Target, a bacterial DUF1203 domain-containing protein: MTYQISGLKADAFTHLYGQNERYLKQHGVMRLKVENAPGYPDRISLRDIPAGETALLINHLYQPARTPYYGSHAIYLWEHCTQQGIYINALPPVMTHRLLSLRGFDVQDLLIQADVCEGKAADEMITHFFSHPTVRYIQVHNARQGCYSCRVDRCE

Starting minibinder: SRRERLRELVDLLAETLIRNGAFDPSLRELLTESFRGFADVPPEDAVEMVRINMDGLRRLGVDVSELERLVAEVQQ

Here is the predicted structure of the unmutated complex.
Amino acid sequence: MTYQISGLKADAFTHLYGQNERYLKQHGVMRLKVENAPGYPDRISLRDIPAGETALLINHLYQPARTPYYGSHAIYLWEHCTQQGIYINALPPVMTHRLLSLRGFDVQDLLIQADVCEGKAADEMITHFFSHPTVRYIQVHNARQGCYSCRVDRCE
Amino acid sequence: SRRERLRELVDLLAETLIRNGAFDPSLRELLTESFRGFADVPPEDAVEMVRINMDGLRRLGVDVSELERLVAEVQQ
């Protein structure tokens, strides 16, 4: 059993990069300087944004399916990041030191399995979710604030 | 150059993952596109991504010795 963890594609957000404050405000986006790390997990690379770098805070529709699970949440992006994080059978840096909420969805985009685990145990939990054949994908959230982190898909 | 070594490293990682993971033509293109972008970032960031995916390869029982050698060359 092999799984893939993927960050968001940067091209959906590059129109926000380098813009002035008026433009960002029109888009409901906040820019902030990262004062310490870890603390600002980037959803593109799936790495914690280094101290001294710039983050964008945006509202992201992480579950667009027309079900009761339709949902959006505030997320951080590393401004100017273009490198989508892709991790095969491995956990990205943003996951391993956080408490995680895993949410398993079927082909109808309905939530059919959910659990909480420490990030260092996420490999076993992902494998467990996918041992149930009706779980098609997993959405990972950070359990404390509830914010979307990343998507996990089956590889085969 | 360092950039050329980084490109060689990320290309080898992508080929190794595809050869030893689930075969999928769309996965090949996705991995190649994503990983080649890392050849243009600071070497320490690219190496972090490579080392994490090497852990995944090790859990599959894959020999990562050549990747380890290229990582060492990039970090010189």
């Amino acid at each position: 059993m092999t799984y893939q963890i993927s960050g968001l594609k940067a091209d959906a957000f590059t129109h926000l990069y380098g813009q002035n404050e008026r433009y960002l405000k029109q888009h409901g986006v906040m820019r902030l300087k990262v004062e310490n790390a870890p603390g600002y997990p980037d959803r593109i690379s799936l790495r914690d944004i280094p101290a001294g770098e710039t983050a964008l805070l945006i509202n992201h529709l992480y579950q667009p399916a027309r079900t009761p699970y339709y949902g959006s949440h505030a997320i951080y992006l590393w401004e100017h990041c273009t490198q989508q994080g892709i991790y095969i059978n491995a956990l990205p840096p943003v996951m391993t030191h956080r408490l995680l909420s895993l949410r398993g969805f079927d082909v109808q985009d309905l939530l059919i399995q959910a659990d909480v685990c420490e990030g260092k145990a996420a490999d076993e939990m992902i494998t467990h979710f996918f041992s149930h054949p009706t779980v098609r994908y997993i959405q990972v959230h950070n359990a404390r604030q509830g914010c979307y982190s990343c998507r996990v898909d089956r590889c085969e | 150059s360092r950039r050329e070594r980084l490109r060689e490293l990320v290309d080898l990682l992508a080929e190794t993952l595809i050869r030893n993971g689930a075969f999928d033509p769309s996965l090949r293109e996705l991995l190649t596109e994503s990983f080649r972008g890392f050849a243009d970032v600071p070497p320490e960031d690219a190496v972090e991504m490579v080392r994490i995916n090497m852990d995944g390869l090790r859990r599959l029982g894959v020999d990562v010795s050549e990747l380890e050698r290229l990582v060492a060359e990039v970090q010189q």

Every structure and every verdict on binding here is computed rather than measured.

## Mutant 1: N53M

Asn53, in the binder's third helix, hydrogen-bonds to the backbone of target Ile86 and Ile88. Would N53M likely compromise the binder's hold?

Prediction: Yes, severely. No reliable bound arrangement emerges, probably because methionine cannot replace the amide's hydrogen bonds to the target strand. The starting design remains the current lead.

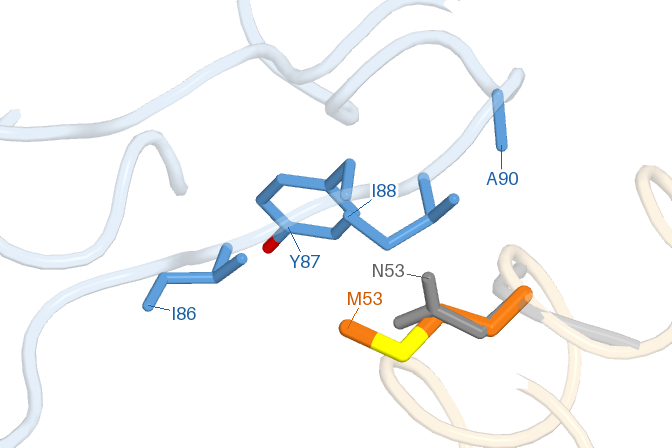
N53M overlaid on the earlier design's pose, with the old side chain gray, the new one orange, and target Ile86, Tyr87, Ile88 and Ala90 blue. Each close-up shows one of several predicted models, with close polar atoms joined by dashes; some don't hold up in repeat predictions, and the text doesn't count them.

## Mutant 2: N53I

Does N53I, which replaces the same backbone-bonding asparagine with a branched hydrocarbon, help or harm binding?

Prediction: It harms binding greatly, and the binder cannot be placed with confidence. Like methionine, isoleucine has no side-chain donor to offer the target backbone, which may explain both results.

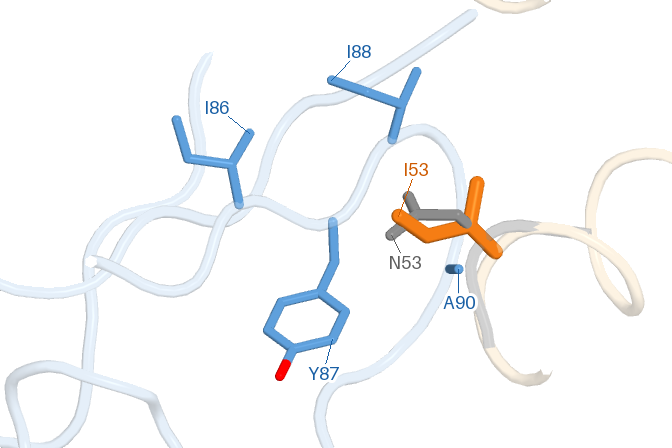
N53I overlaid on the earlier design's pose, beside target Ile86, Tyr87, Ile88 and Ala90.

## Mutant 3: E48Y

Glu48, in the binder's third helix, forms a salt bridge with target Arg47. Is the effect of E48Y on affinity positive, negative or null?

Prediction: Negative. The mutant's position on the target is uncertain. A plausible cause is that neutral tyrosine cannot balance the arginine's charge.

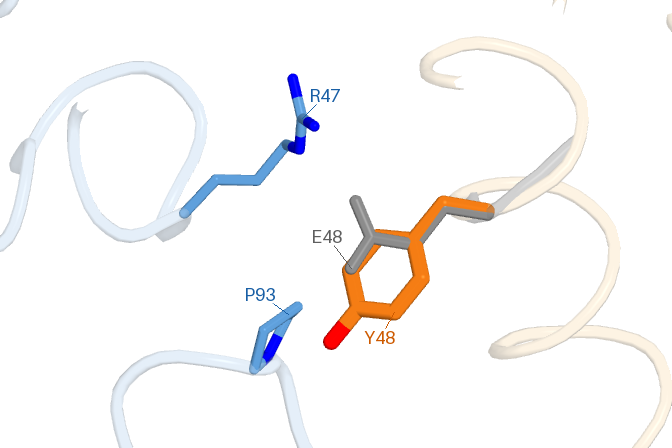
E48Y overlaid on the earlier design's pose, near target Arg47 and Pro93.

## Mutant 4: I52S

Ile52, also in the binder's third helix, rests against target Tyr87 and Pro93. How should I52S rank against the current lead?

Prediction: Far below it, with no dependable model of the complex. Serine is probably too small to cover the two rings.

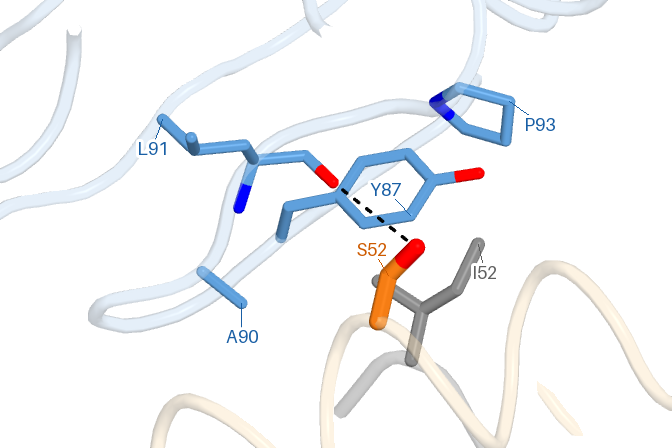
I52S beside target Tyr87, Ala90, Leu91 and Pro93.

## Mutant 5: F23K

Phe23, in the loop after the binder's first helix, only grazes target Glu156. Would F23K likely loosen the binder's hold?

Prediction: Unlikely; the hold should tighten greatly. Lys23 also just brushes Glu156, but binder Leu27 gains contact with target Gln4 and Ile88, and binder Leu31 with target Ile86. Lysine may suit this loop better and let the second helix settle against the target. This mutant becomes the current lead.

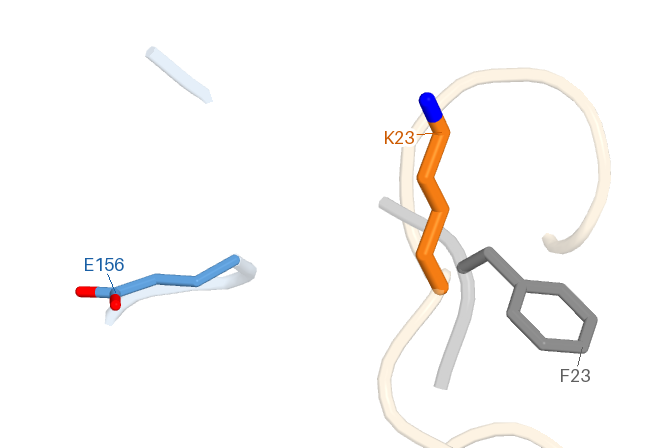
F23K near target Glu156.

## Mutant 6: F38L

Phe38, in the binder's second helix, lies against target Gln83. Does F38L help or harm binding?

Prediction: Neither, really. Leu38 keeps that contact and bonds to Gln83 through its own backbone. Binder Ser34 also gains hydrogen bonds to Gln83, and binder Met49 meets target Gly85. Leucine seems an adequate replacement here, but the extra contacts bring no clear gain, and Phe38 stays.

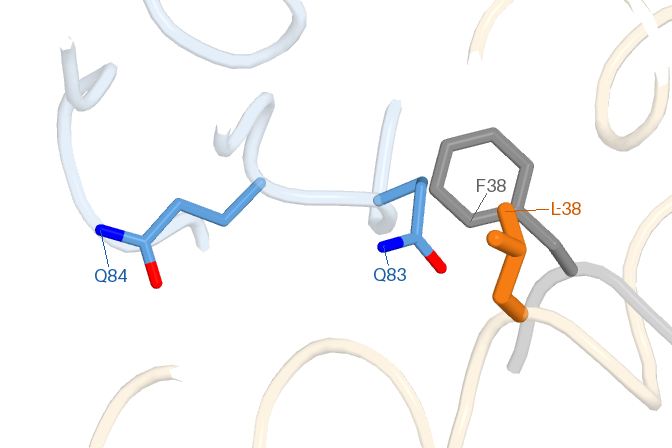
F38L beside target Gln83 and Gln84.

## Mutant 7: D24N, E29R, F38Y and N53Q

The binder's loop residue Asp24 and second-helix Glu29 have no lasting target contact, while Phe38 touches target Gln83 and Asn53 bonds to the target strand. Together, do D24N, E29R, F38Y and N53Q have a positive, negative or null effect on affinity?

Prediction: Positive. Asn24 and Arg29 stay unengaged, and Tyr38 leans on Gln83, which gains hydrogen bonds from binder Ser34. Gln53 lies against target Tyr87 and bonds to the backbone of target Ile88. Binder Val41 leaves Gln83, and binder Arg59 loses its salt bridge with target Asp123. No single substitution can be credited, and all four pass into the current lead.

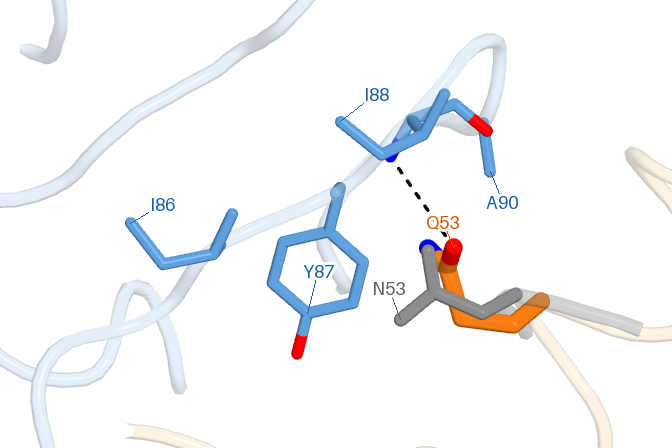
N53Q among target Ile86, Tyr87, Ile88 and Ala90.

## Mutant 8: L60R

Leu60, in the binder's third helix, touches target Thr2 and Asn89. Where should L60R rank against the current lead?

Prediction: Above it. Arg60 keeps only the Asn89 contact, binder Met49 now meets target Tyr87, and binder Arg59 loses its bond to the Asn89 backbone. Arginine's long stem and charged tip may suit this polar patch better than leucine does. L60R is carried forward.

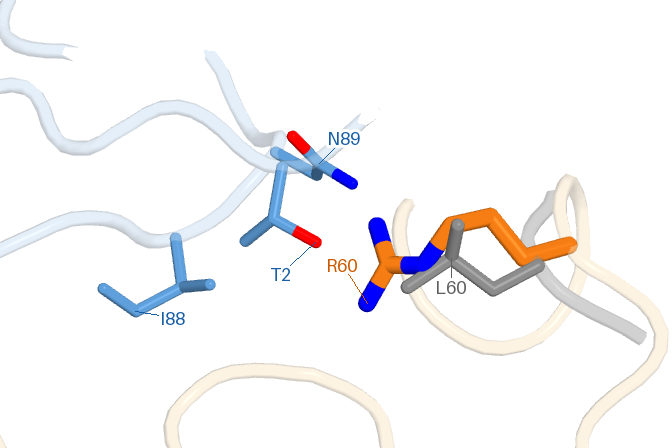
L60R near target Thr2, Ile88 and Asn89.

## Mutant 9: Y38L

Binder Tyr38 rests on target Gln83 and hydrogen-bonds to it through its own backbone. Would Y38L likely compromise the hold?

Prediction: Yes, by a wide margin. Leu38 hardly reaches Gln83, and binder Ser34 loses its side-chain bond to that residue, although binder Arg60 gains a salt bridge with target Asp123. Leucine keeps the Gln83 contact in mutant 6, so its adequacy apparently depends on the surrounding sequence.

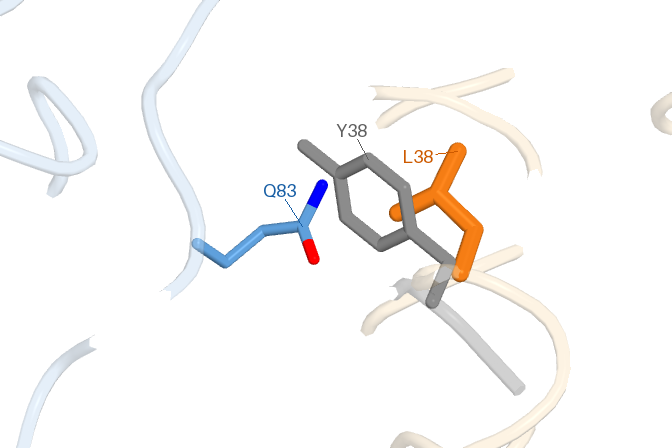
Y38L beside target Gln83.

## Mutant 10: G37N

Gly37, in the binder's second helix, makes only glancing contact with target Gln83. Does G37N help or harm binding?

Prediction: It harms binding. Asn37 engages Gln83 no better, binder Tyr38 loses its backbone bond to that residue, and binder Met49 parts from target Tyr87. The added side chain may disturb the helix's close approach.

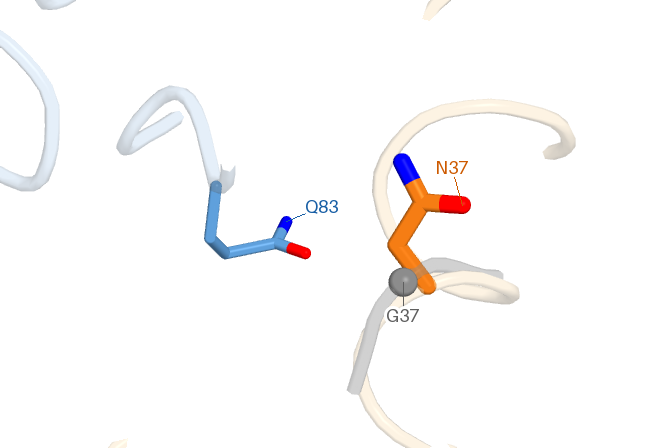
G37N near target Gln83.

## Mutant 11: E48D

Binder Glu48 pairs with target Arg47. Is the effect of shortening it through E48D positive, negative or null for affinity?

Prediction: Essentially null. Asp48 preserves the salt bridge. Taken with E48Y, this suggests that charge matters more than length here. The current lead keeps Glu48.

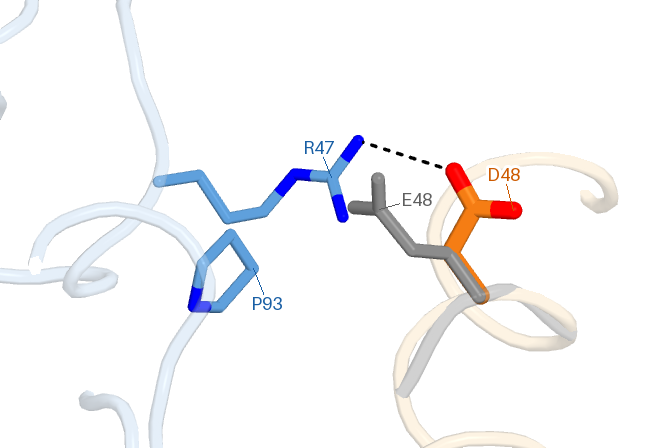
E48D with target Arg47 and Pro93.

## Mutant 12: Y38T

Y38T puts a small, branched side chain where the binder's tyrosine lies against target Gln83. How should it rank against the current lead?

Prediction: Below it. Thr38 scarcely meets Gln83, and binder Ser34 loses its side-chain bond there. Binder Leu27 leaves target Cys155, and binder Leu31 leaves target Ile88. New contacts from the binder's Lys23 and Asn24 to target Cys155, Glu156 and Gln4 do not compensate. Threonine may be too short to keep the second helix seated.

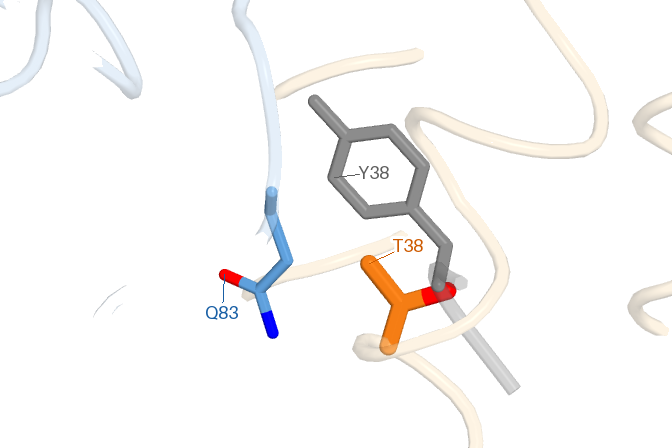
Y38T beside target Gln83.

## Mutant 13: I52R

Binder Ile52 covers target Tyr87 and Pro93. Would I52R likely weaken the hold?

Prediction: Unlikely; the hold probably stays about the same. Arg52 still covers both rings and adds hydrogen bonds to target Thr96 and the backbone of target Leu91 and Pro92. Binder Arg59 also regains its links to target Asn89 and Asp123. Arginine's hydrocarbon stem plausibly stands in for isoleucine, while the new bonds may merely replace bonds to water. Ile52 stays.

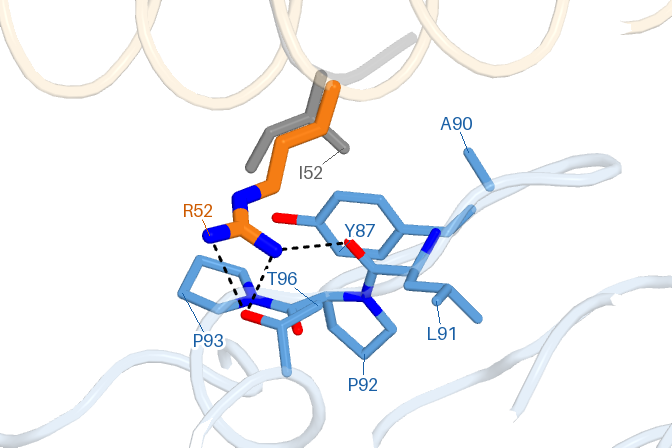
I52R among target Tyr87, Ala90, Leu91, Pro92, Pro93 and Thr96.

## Mutant 14: Q53H

In the current lead, Gln53 bonds to the backbone of target Ile86 and Ile88 and touches target Tyr87. Does Q53H help or harm binding?

Prediction: Neither, really. His53 keeps the Ile88 bond and fits against target Tyr87, Ile88 and Ala90, while binder Met49 loses contact with Tyr87. Unlike methionine or isoleucine, histidine can donate a side-chain hydrogen bond, which likely explains why it is tolerated. Gln53 is retained.

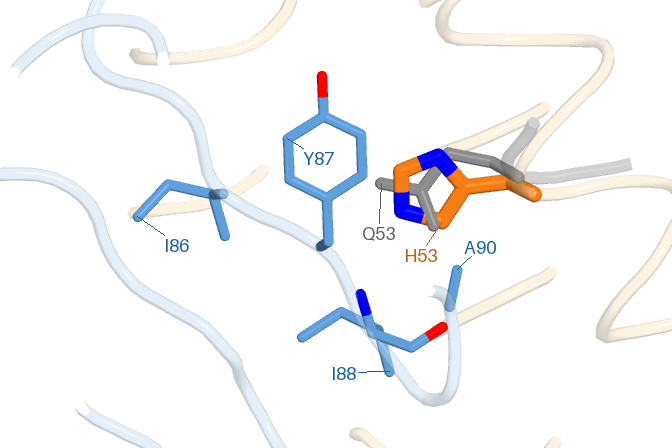
Q53H among target Ile86, Tyr87, Ile88 and Ala90.

## Mutant 15: L30Q, S34T, Y38H and R60S

On the binder's second helix, Leu30 touches target Ile86, Ser34 bonds to target Gln83 and Gln84, and Tyr38 lies on Gln83. Binder Arg60 meets target Asn89. Is the joint effect of L30Q, S34T, Y38H and R60S on affinity positive, negative or null?

Prediction: Strongly negative. Gln30 keeps Ile86 and bonds to target Gln4, but Thr34 trades serine's hydrogen bonds for contact with Ile86. His38 only skims Gln83, and Ser60 has no regular partner. Losing the bonds around Gln83 is a likely cause, though the substitutions' effects cannot be separated.

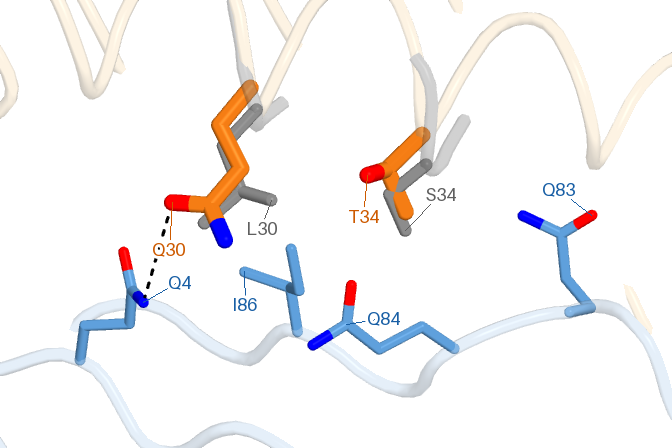
S34T and L30Q with target Gln4, Gln83, Gln84 and Ile86.

## Mutant 16: I52D

I52D places a short acid where the binder's isoleucine meets target Tyr87 and Pro93. Where should it rank against the current lead?

Prediction: Far below it. Asp52 still touches both rings, but binder Leu27, Leu30 and Leu31 lose contact with target Cys155, Ile86 and Ile88, respectively. Gains elsewhere, including a salt bridge from binder Arg59 to target Asp123, fall short. Pressing a carboxylate against a largely nonpolar surface is probably costly.

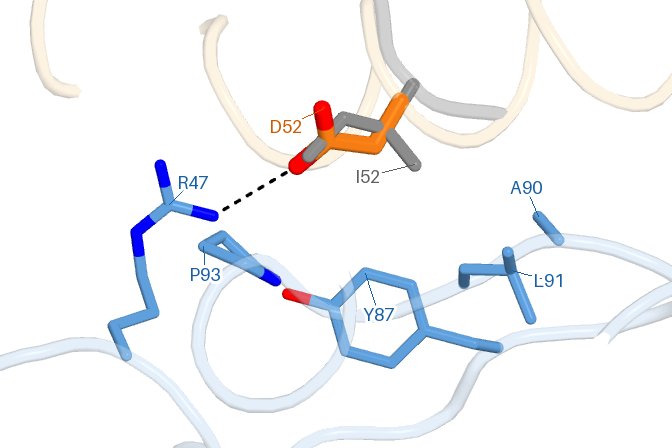
I52D near target Arg47, Tyr87, Ala90, Leu91 and Pro93.

## Mutant 17: N24D, L30F, I52E and Q53N

In the binder, Asn24 has no steady partner, Leu30 touches target Ile86, Ile52 covers target Tyr87 and Pro93, and Gln53 bonds to the target strand. Would N24D, L30F, I52E and Q53N together likely compromise the hold?

Prediction: Yes, heavily. Asp24 stays free, Phe30 touches target Gln4 and Ile86, and Asn53 keeps the strand bonds. Glu52 retains both ring contacts, bonds to Tyr87 and pairs with target Arg47. Among shifts elsewhere, binder Leu27 leaves target Ile88, and binder Ser34 loses a bond to target Gln83. The contacts do not readily explain so large a drop. An acid at position 52 is suspect, given I52D, but is not isolated here.

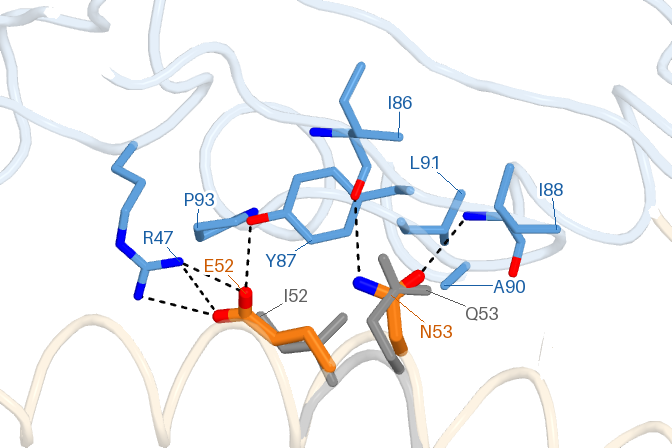
I52E and Q53N with target residues including Arg47, Ile86, Tyr87, Ile88 and Pro93.

## Mutant 18: F35L

Phe35, in the binder's second helix, lightly brushes target Gln83 and Ile86. Does F35L help or harm binding?

Prediction: Neither, really. Leu35 makes no lasting target contact. Binder Ala22 replaces binder Leu17 against target Ile88, and some bonds to Gln83 vanish while binder Ser34 gains one to the Ile86 backbone. These shifts may roughly cancel, and Phe35 stays.

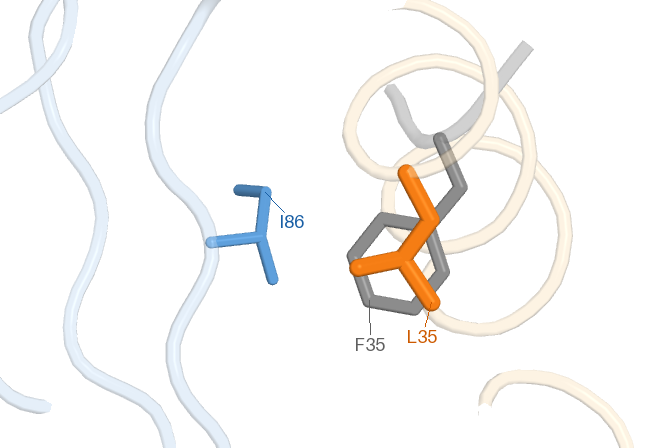
F35L near target Ile86.

## What does this target want from a binder?

The best design is mutant 8, which carries F23K, D24N, E29R, F38Y, N53Q and L60R. It has a confidently modelled interface and is predicted to bind far better than the starting design.

Its sequence: SRRERLRELVDLLAETLIRNGAKNPSLRRLLTESFRGYADVPPEDAVEMVRIQMDGLRRRGVDVSELERLVAEVQQ

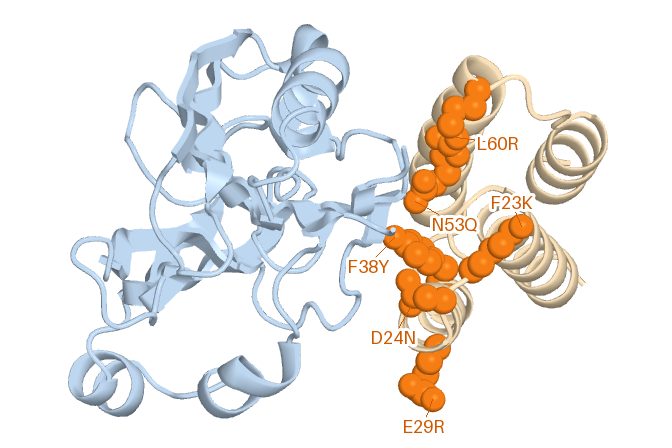
The whole final complex, with the target pale blue, the binder pale orange and the side chains that differ from the start as orange spheres.

The predictions favor a binder that covers the target strand from Ile86 to Ile88 and hydrogen-bonds to its backbone. Binder position 53 needs a donor such as glutamine, histidine or asparagine, while binder leucines 17, 27, 30 and 31 shield the target's two isoleucines. At position 52, isoleucine or arginine supplies enough hydrocarbon for target Tyr87 and Pro93.

Around this core, the models favor binder Ser34 and Tyr38 against target Gln83, with glycine at 37. They also favor either acid at 48 to join binder Asp45 at target Arg47, lysine over phenylalanine at 23, and arginine over leucine at 60.

They argue against nonpolar side chains at 53, serine or aspartate at 52, tyrosine at 48, asparagine at 37, and replacing Tyr38 with leucine or threonine. Extra hydrogen bonds or salt bridges alone are a poor guide to predicted affinity, especially when existing contacts are lost in exchange.